# Shaping a minibinder against a Pontibacter response regulator

The starting design is a helical minibinder of 94 residues, set against a response regulator receiver domain-containing protein from Pontibacter.

Target sequence: MNKLTNILLVDDDPIANYVNKTLLEKIDGVEQVTTAPNGKVALQLLEQQTSPNNTPDLILLDINMPVMNGIEFMQAYKELAIEGKETIKVIILTTSNHPRDLACFTDLPIAGFLNKPLTSGKISGLLDEHFPA

Starting binder: QKLTKREFYELVAEKFDKLPKEDDQDDFLATFNSIYQAPKEYLTIDDKIEVFEGLREKFPKNKLIREFFSLLIELLKIAKRNDNKDFHEEFARQ

The two are predicted to dock like this:
């Protein structure tokens, strides 16, 4: 049973990253929340790992970002070869439940979606579903 | 719905004015975060800085609120400097 220890938070908005990181750091057992401002930096962080212990257990991914958006990130991530990748849960943070927005991820290796904003209640639901005790 | 700069200011001011004395940081941040999700996509960095500067002055006696908005302003100023320098090209050259 995988514990949630390391989180990678990918969002181009520094305020969103600050607020969400603050909330996530309150989860029991979380040791590190790393932020990336776009998909390219997120990929670079994943490629630079030298130990499976540094691989995130959870990636929270915004869709609309400059340089490399969330869809482009997931397309590149699908082909990425890193140790421990199969245990990583990728959850898309979205403002929309519109089927068109969600359909872009149909063939991509995501664990699910959460509607923004991230809240303590939604975090509890995420933990219950993806990181059960 | 898009909020104008004035409407965003007024909404945040109203919510923060109603915060109970006993709120914890989760409620404080969650309240702001629920409002902020819409404006982040269409207000400029400069618009956001101006709004947060006004909100900071709206609450002159509340140190926690003033520090919160000062932090948000600083985060935006850092992001603005990085955008101007083409962060990824500069990083790749090092």
């Amino acid at each position: 049973m995988n514990k949630l220890t390391n989180i990678l938070l990918v969002d181009d908005d520094p305020i969103a990253n600050y607020v969400n990181k603050t909330l996530l750091e309150k989860i029991d057992g979380v040791e590190q929340v790393t932020t990336a401002p776009n998909g390219k930096v997120a990929l670079q962080l994943l490629e630079q790992q030298t130990s499976p212990n540094n691989t995130p257990d959870l990636i929270l991914l915004d869709i609309n970002m400059p340089v490399m958006n969330g869809i482009e990130f997931m397309q590149a991530y699908k082909e990425l070869a890193i140790e421990g990748k199969e245990t990583i849960k990728v959850i898309i943070l979205t403002t929309s439940n519109h089927p068109r927005d969600l359909a872009c991820f149909t063939d991509l290796p995501i664990a699910g979606f959460l509607n923004k904003p991230l809240t303590s209640g939604k975090i509890s639901g995420l933990l219950d579903e993806h990181f059960p005790a | 719905q898009k909020l104008t700069k004035r409407e965003f200011y007024e909404l945040v001011a109203e919510k923060f004015d109603k915060l109970p004395k006993e709120d914890d940081q989760d409620d404080f941040l969650a309240t702001f975060n629920s409002i902020y999700q819409a404006p982040k996509e269409y207000l400029t960095i400069d618009d956001k800085i101006e709004v947060f500067e006004g909100l900071r002055e709206k609450f002159p006696k509340n140190k926690l609120i003033r520090e919160f908005f000062s932090l948000l302003i600083e985060l935006l100023k850092i992001a603005k400097r990085n955008d101007n320098k083409d962060f990824h090209e500069e990083f790749a050259r090092q």

Binder helix 2 lies along a target helix, with L29 on V19 and T22, N33 on V19, and F32 and Y36 on I15. F52 from helix 3 also meets target I15, while helix 4 covers P14, I15 and Y18. Around the edges, binder Y36 hydrogen-bonds to D13, Q37 rests on K116 and P117, and salt bridges join binder D26 to target K26 and binder K40 to target D11 and D62.

All structures and binding effects described here are computed predictions, not laboratory measurements.

## 1. D47E+L71K+L76A

This variant comes out ahead of the start in the prediction and becomes the working design. Binder K71 still lies against target Y18, plausibly through its aliphatic stem, while A76 nearly lets go of I15 and E47 stays off the interface. Elsewhere, binder F68 and L72 gain packing on V19 and Y18 respectively, and N33 hydrogen-bonds to N20. The helices may simply seat better.

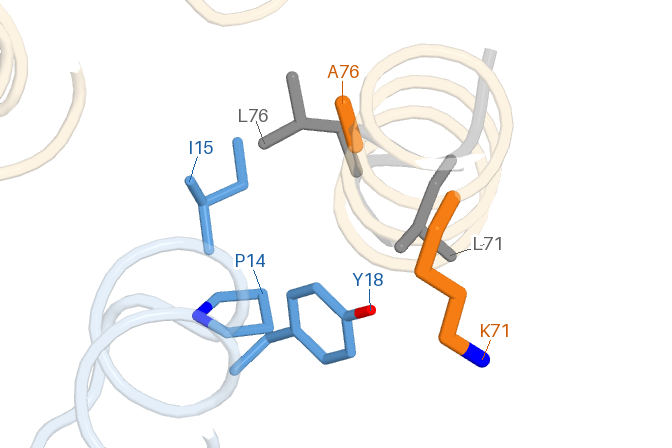
L71K and L76A near target P14, I15 and Y18, with old side chains in gray, new ones in orange and target residues in blue. The close-ups each come from a single predicted structure, whose polar contacts are dashed; a bond that most other predictions lack is treated as absent in the text.

## 2. Q25E+D26S+A30V

The model rates this combination more likely to bind, so it is carried forward. The salt bridge to target K26 passes from binder position 26 to E25, leaving S26 at the fringe. V30 reaches target L23 and T119, where alanine had no steady contact. Extending the nonpolar surface while keeping a charge pair probably helps, though the contributions cannot be separated.

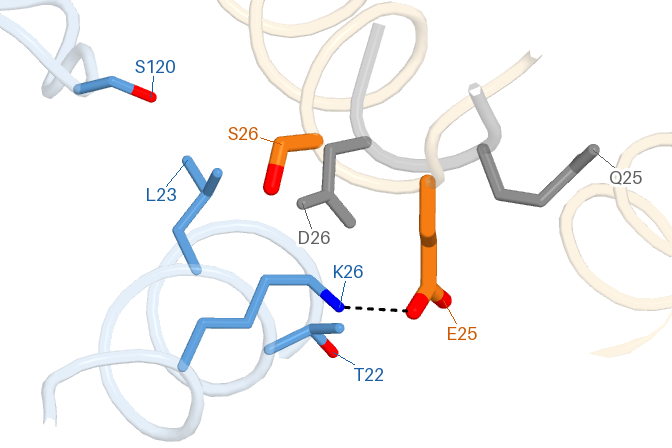
D26S and Q25E beside target T22, L23, K26 and S120.

## 3. E25Y+L29V+F32W

A much weaker binder is expected from these mutations. Y25 gives up the salt bridge to target K26, the shorter V29 keeps L23 but loses V19 and T22, and W32 comes off I15. Binder Y36 and K40 also lose their polar links to target D13 and D11, suggesting a disturbance along the whole helix.

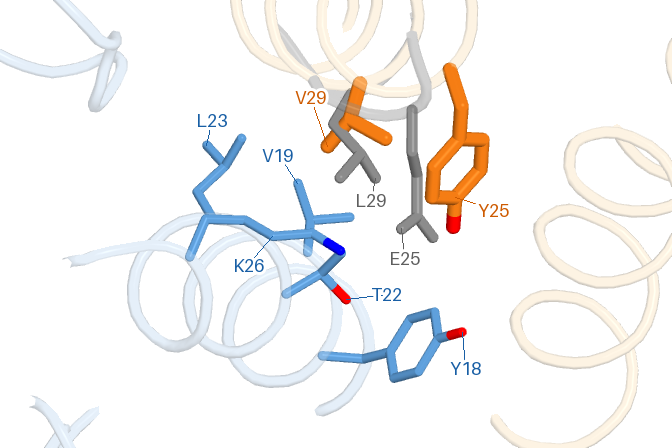
L29V and E25Y with target Y18, V19, T22, L23 and K26.

## 4. L29E+N33D+L72S

This set falls far behind the working design in the prediction. E29 gains a salt bridge to target K26 but leaves V19 and L23. D33 loses the hydrogen bonds to target N20 and the L118 backbone, and S72 only grazes I15 and Y18. The new charge pair seems poor compensation for stripping leucines from a greasy surface.

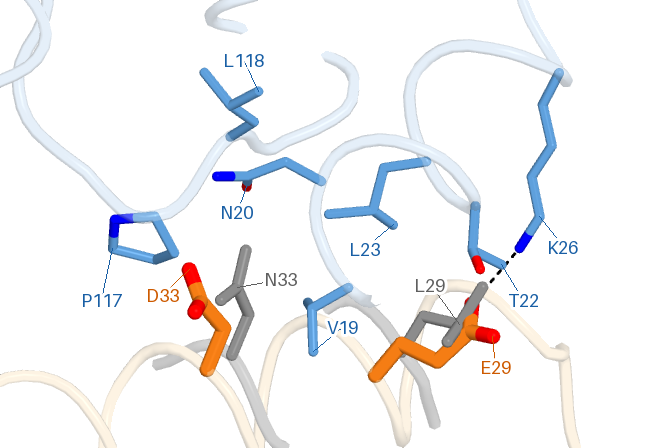
N33D and L29E among target V19, N20, T22, L23, K26, P117 and L118.

## 5. N33M+F68L+A79M

Here the predicted binding is stronger, and the variant becomes the working design. M33 trades asparagine's hydrogen bonds for packing on target A16 alongside V19. M79 settles on P14 and I15, which alanine could scarcely reach, while L68 largely withdraws from Y18 and V19. The flexible, nonpolar methionines are the likeliest source of the gain, although neither is tested alone.

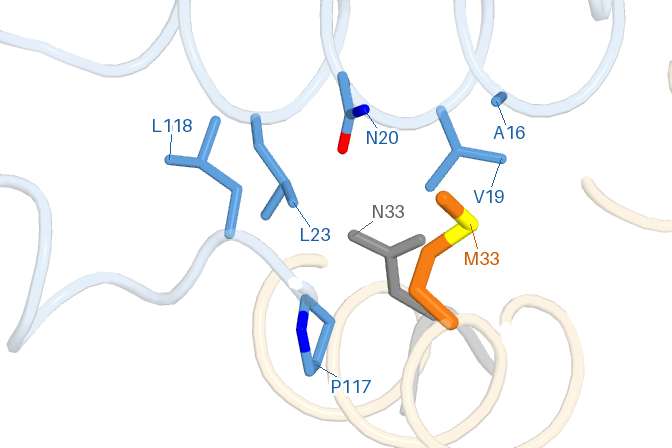
N33M surrounded by target A16, V19, N20, L23, P117 and L118.

## 6. T4S+Q37E+A92L

The prediction is essentially unchanged, and the working design stays. Binder positions 4 and 92 have no steady contact before or after. E37 keeps the packing on target K116 and adds a salt bridge, with no evident benefit, perhaps because water competes well for charges at the rim.

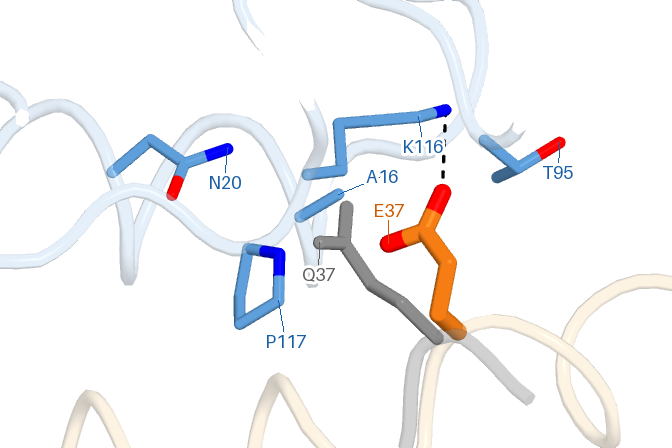
Q37E near target A16, N20, T95, K116 and P117.

## 7. L29T+M33H+L68W

By the model, this variant is far less likely to bind. It cannot be placed reliably on the target, so only the old contacts offer clues. Binder L29 and M33 both cover target V19, and their replacements are more polar. Tryptophan also adds considerable bulk at position 68, near Y18.

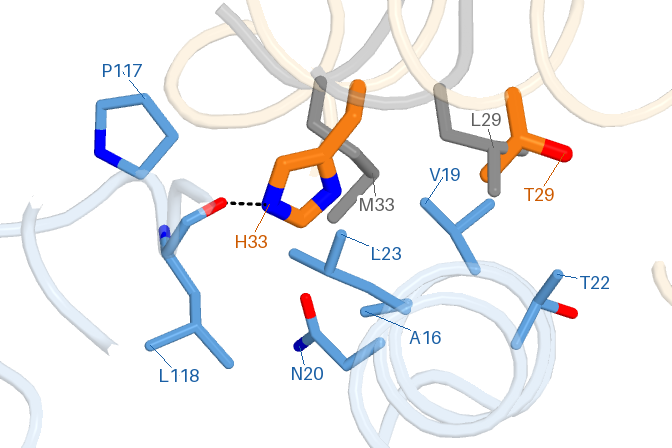
M33H and L29T with target A16, V19, N20, T22, L23, P117 and L118.

## 8. S26E+M33H+K40H

These mutations come out behind in the prediction, despite new hydrogen bonds from binder E26 to target S120 and from H40 to D13. H33 keeps V19 but exchanges A16 for P117, and binder E25 and V30 lose their packing on target K26 and L23. The added polar contacts apparently do not repay the lost packing.

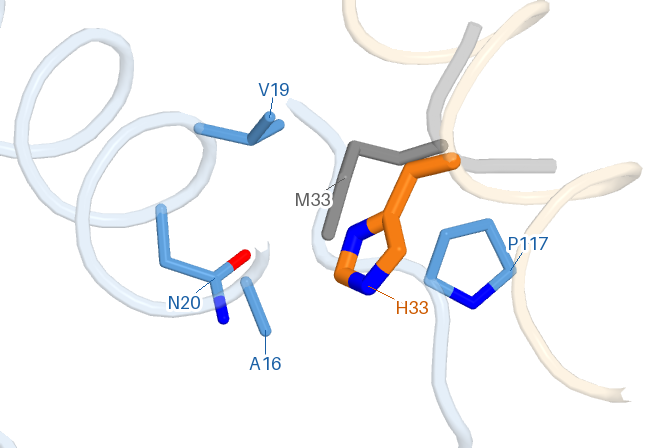
M33H near target A16, V19, N20 and P117.

## 9. F32M+M33Y+L72E

Predicted binding drops sharply, and no dependable binding mode emerges. In the working design, these binder positions together cover target I15, A16, V19 and Y18. A carboxylate at 72 would face nonpolar surface, and tyrosine may be too large beside A16, but both explanations are conjecture.

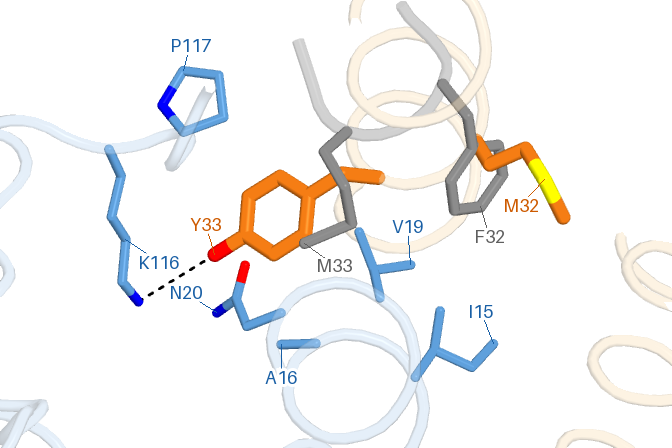
M33Y and F32M with target I15, A16, V19, N20, K116 and P117.

## 10. S34G+F52L+M79T

This variant is expected to be a weaker binder. G34, like serine, only brushes target P117. L52 recedes from I15, and T79 leaves I15 and hardly reaches P14. The unchanged binder F32 also loses I15 and V19, so the smaller side chains seem to loosen the whole cluster around I15.

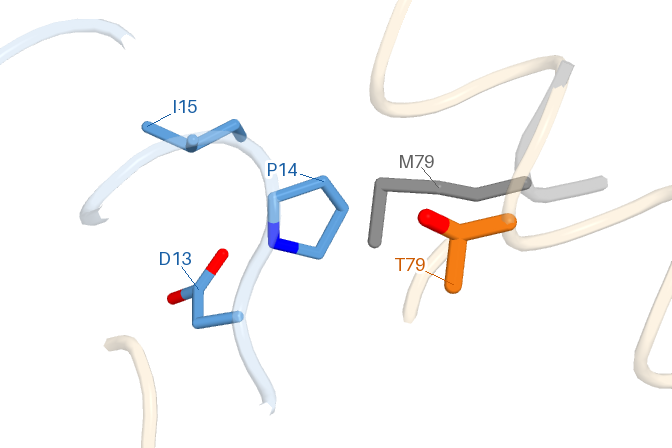
M79T beside target D13, P14 and I15.

## 11. G54L+D86A+A92N

The model puts this variant about level with the working design, which is retained. None of these binder positions touches the target steadily with either side chain, which fits the lack of effect.

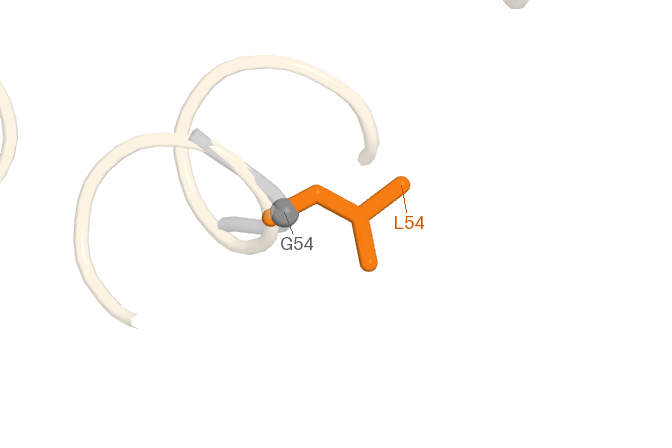
G54L, with no target residue close enough to be drawn.

## 12. V30N+F32M+Y36R

The result is far behind in the prediction, with no trustworthy placement of the binder. The original V30 covers target L23 and T119, F32 covers I15 and V19, and Y36 both packs on I15 and hydrogen-bonds to D13. Arginine could in principle pair with D13, but would probably replace the ring's packing poorly.

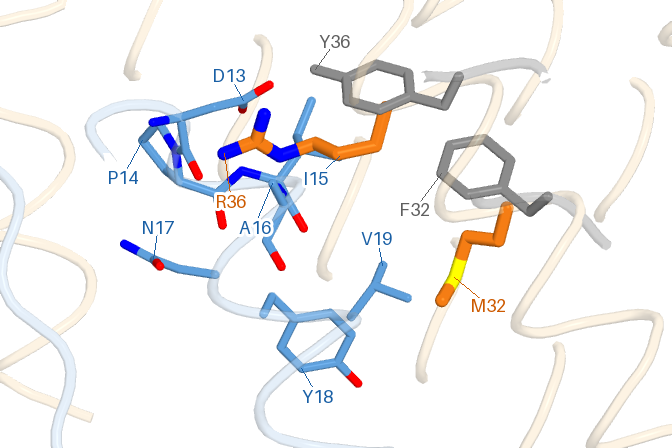
Y36R and F32M laid onto the earlier design's pose, near target D13, P14, I15, A16, Y18 and V19.

## 13. L29R+V30A+S34R

The model makes binding much less likely here. R29 keeps leucine's partners, target V19, T22 and L23, and adds a hydrogen bond to T22. A30 loses L23, while R34 gains P117. The contacts alone hardly explain so large a fall. Partly burying a positive charge near target K26 may be costly.

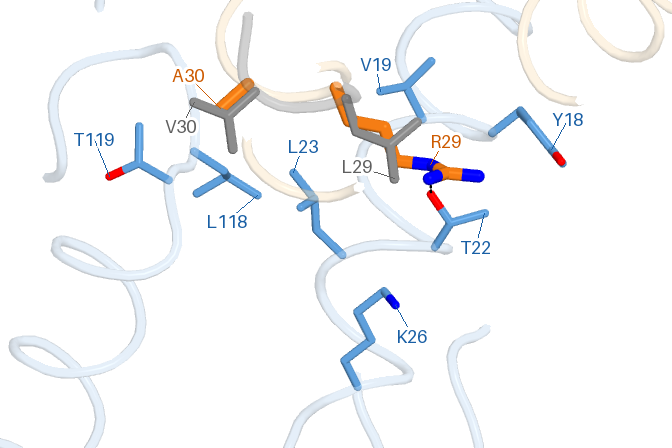
L29R and V30A with target Y18, V19, T22, L23, K26, L118 and T119.

## 14. S26P+L43Y+D46A

This combination is expected to bind much more weakly. Binder P26 packs against target K26, and positions 43 and 46 stay clear of the target, so the contacts offer no explanation. Proline could distort helix 2, or the other mutations could unsettle the binder's fold.

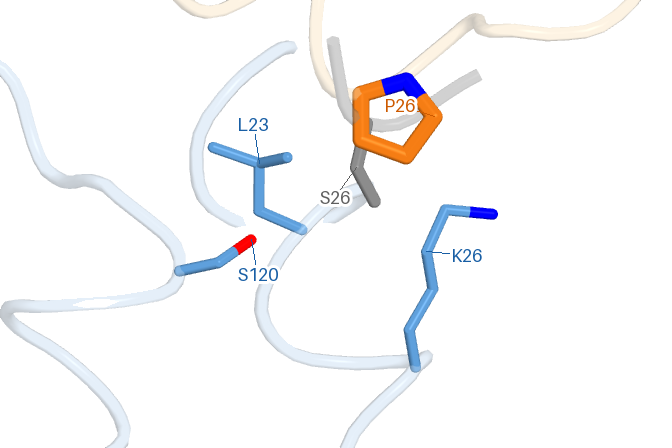
S26P near target L23, K26 and S120.

## 15. S26D+K48R+M79E

The variant lands far behind in the prediction, and the binder shifts on the target. D26 hydrogen-bonds to target S120 and the G121 backbone, but E79 abandons P14 and I15, and R48 loses a marginal touch on I15. Binder L29 and V30 slip off T22 and L23. Losing the nonpolar anchor at 79 may let the binder slide.

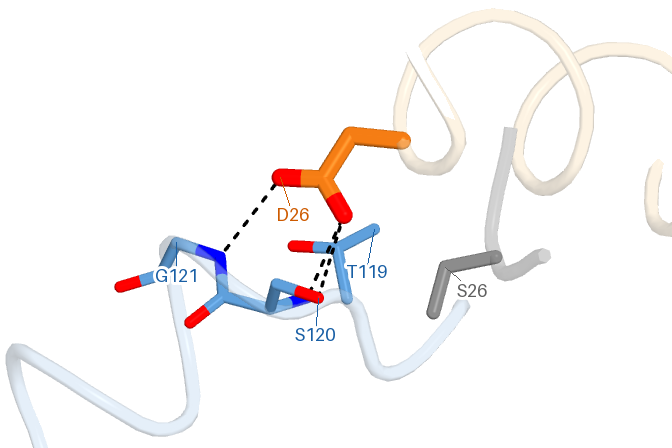
S26D near target T119, S120 and G121, with the old binder laid onto the new pose.

## 16. Y36L+K48Y+F52Y

Binding becomes far less likely by the model, which finds no convincing arrangement for the complex. All the replaced binder residues lie at or near target I15. Leucine cannot supply Y36's hydrogen bond to D13, and the new tyrosines may crowd this corner or bury a hydroxyl.

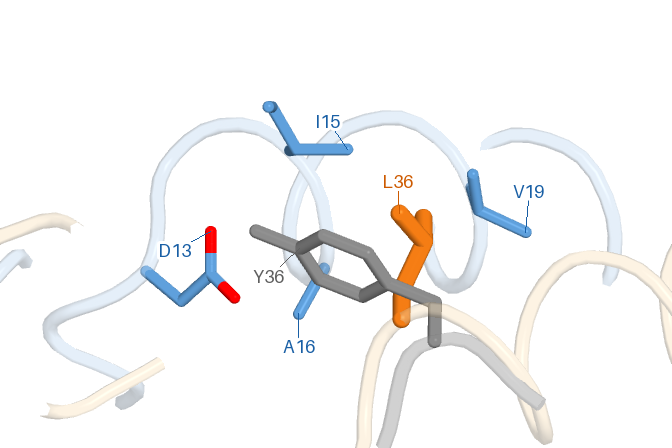
Y36L with target D13, I15, A16 and V19.

## 17. S26D+L29F+Q37R

The prediction is for a much weaker binder. Binder D26 forms a salt bridge with target K26, F29 keeps V19, T22 and L23, and R37 swaps packing on K116 for a hydrogen bond to its backbone. These contacts do not account for the loss. The ring may fit less well than leucine, or arginine may be repelled by K116.

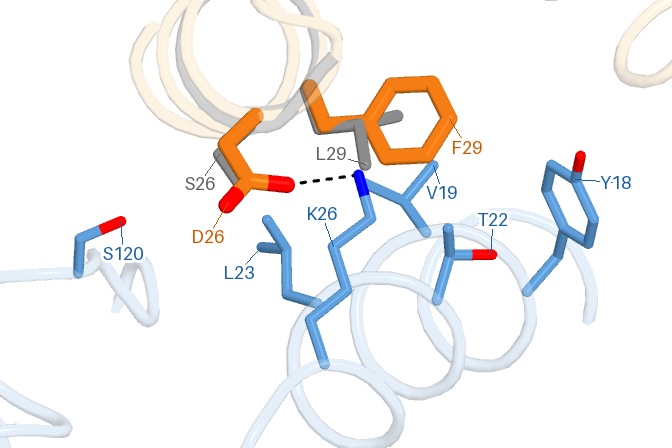
L29F and S26D with target Y18, V19, T22, L23, K26 and S120.

## 18. E25Y+Q37L+L72V

These mutations leave the design well behind in the prediction, a large loss. Y25 packs on target T22 and K26 but forfeits the salt bridge, while L37 adds P117. V72 keeps I15 but no longer reaches Y18, and binder F52 comes off I15. The extra packing at the rim seems unable to offset these losses.

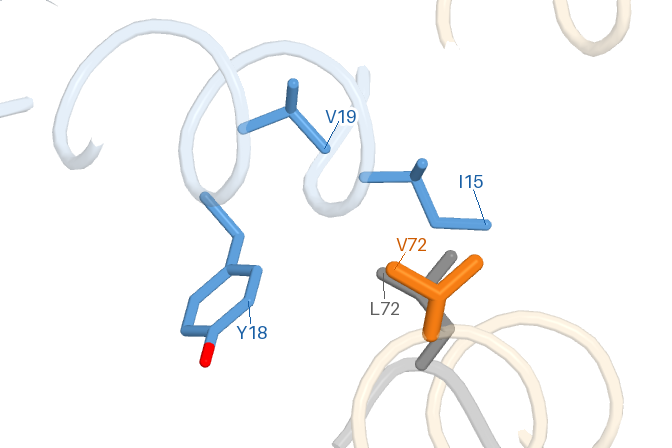
L72V beside target I15, Y18 and V19.

## The resulting design

The best design is variant 5, which also carries the mutations of variants 1 and 2. It is far ahead of the start in the prediction, and its interface is modelled with confidence.

Final binder: QKLTKREFYELVAEKFDKLPKEDDESDFLVTFMSIYQAPKEYLTIDEKIEVFEGLREKFPKNKLIRELFSKLIELAKIMKRNDNKDFHEEFARQ

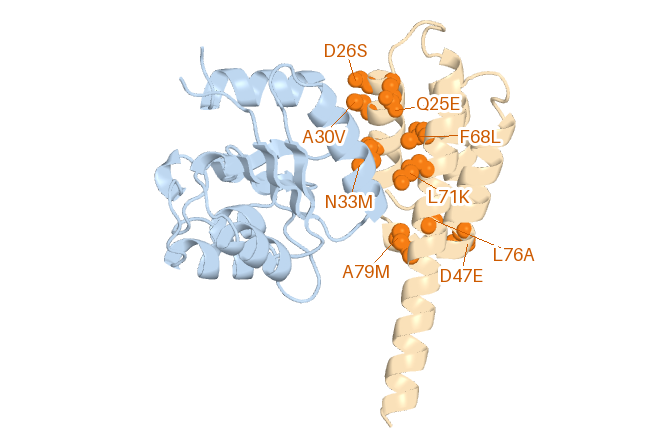
The whole final complex, with the target in pale blue, the binder in pale orange and side chains that differ from the start as orange spheres.

## What this target wants

The predictions favor close nonpolar coverage of the target helix from P14 to L23, though mutations come in groups and individual preferences remain inferences. On binder helix 2, that means leucine at 29 across V19, T22 and L23, valine at 30 on L23 and T119, phenylalanine at 32 on I15 and V19, and methionine at 33 on A16 and V19. Binder F52, L72, L75 and M79 complete the enclosure of target I15, with the leucines and K71 also covering Y18.

The favored polar contacts flank this patch: an acid at binder 25 for target K26, and tyrosine at 36, which bonds to D13 while packing on I15. A small serine suffices at binder 26, and glutamine or glutamate suits 37.

The predictions argue against charges at binder 29, 33, 72 or 79, smaller side chains around target I15, and larger rings at 29, 32 or 33. Extra hydrogen bonds and salt bridges do not appear to compensate for lost packing.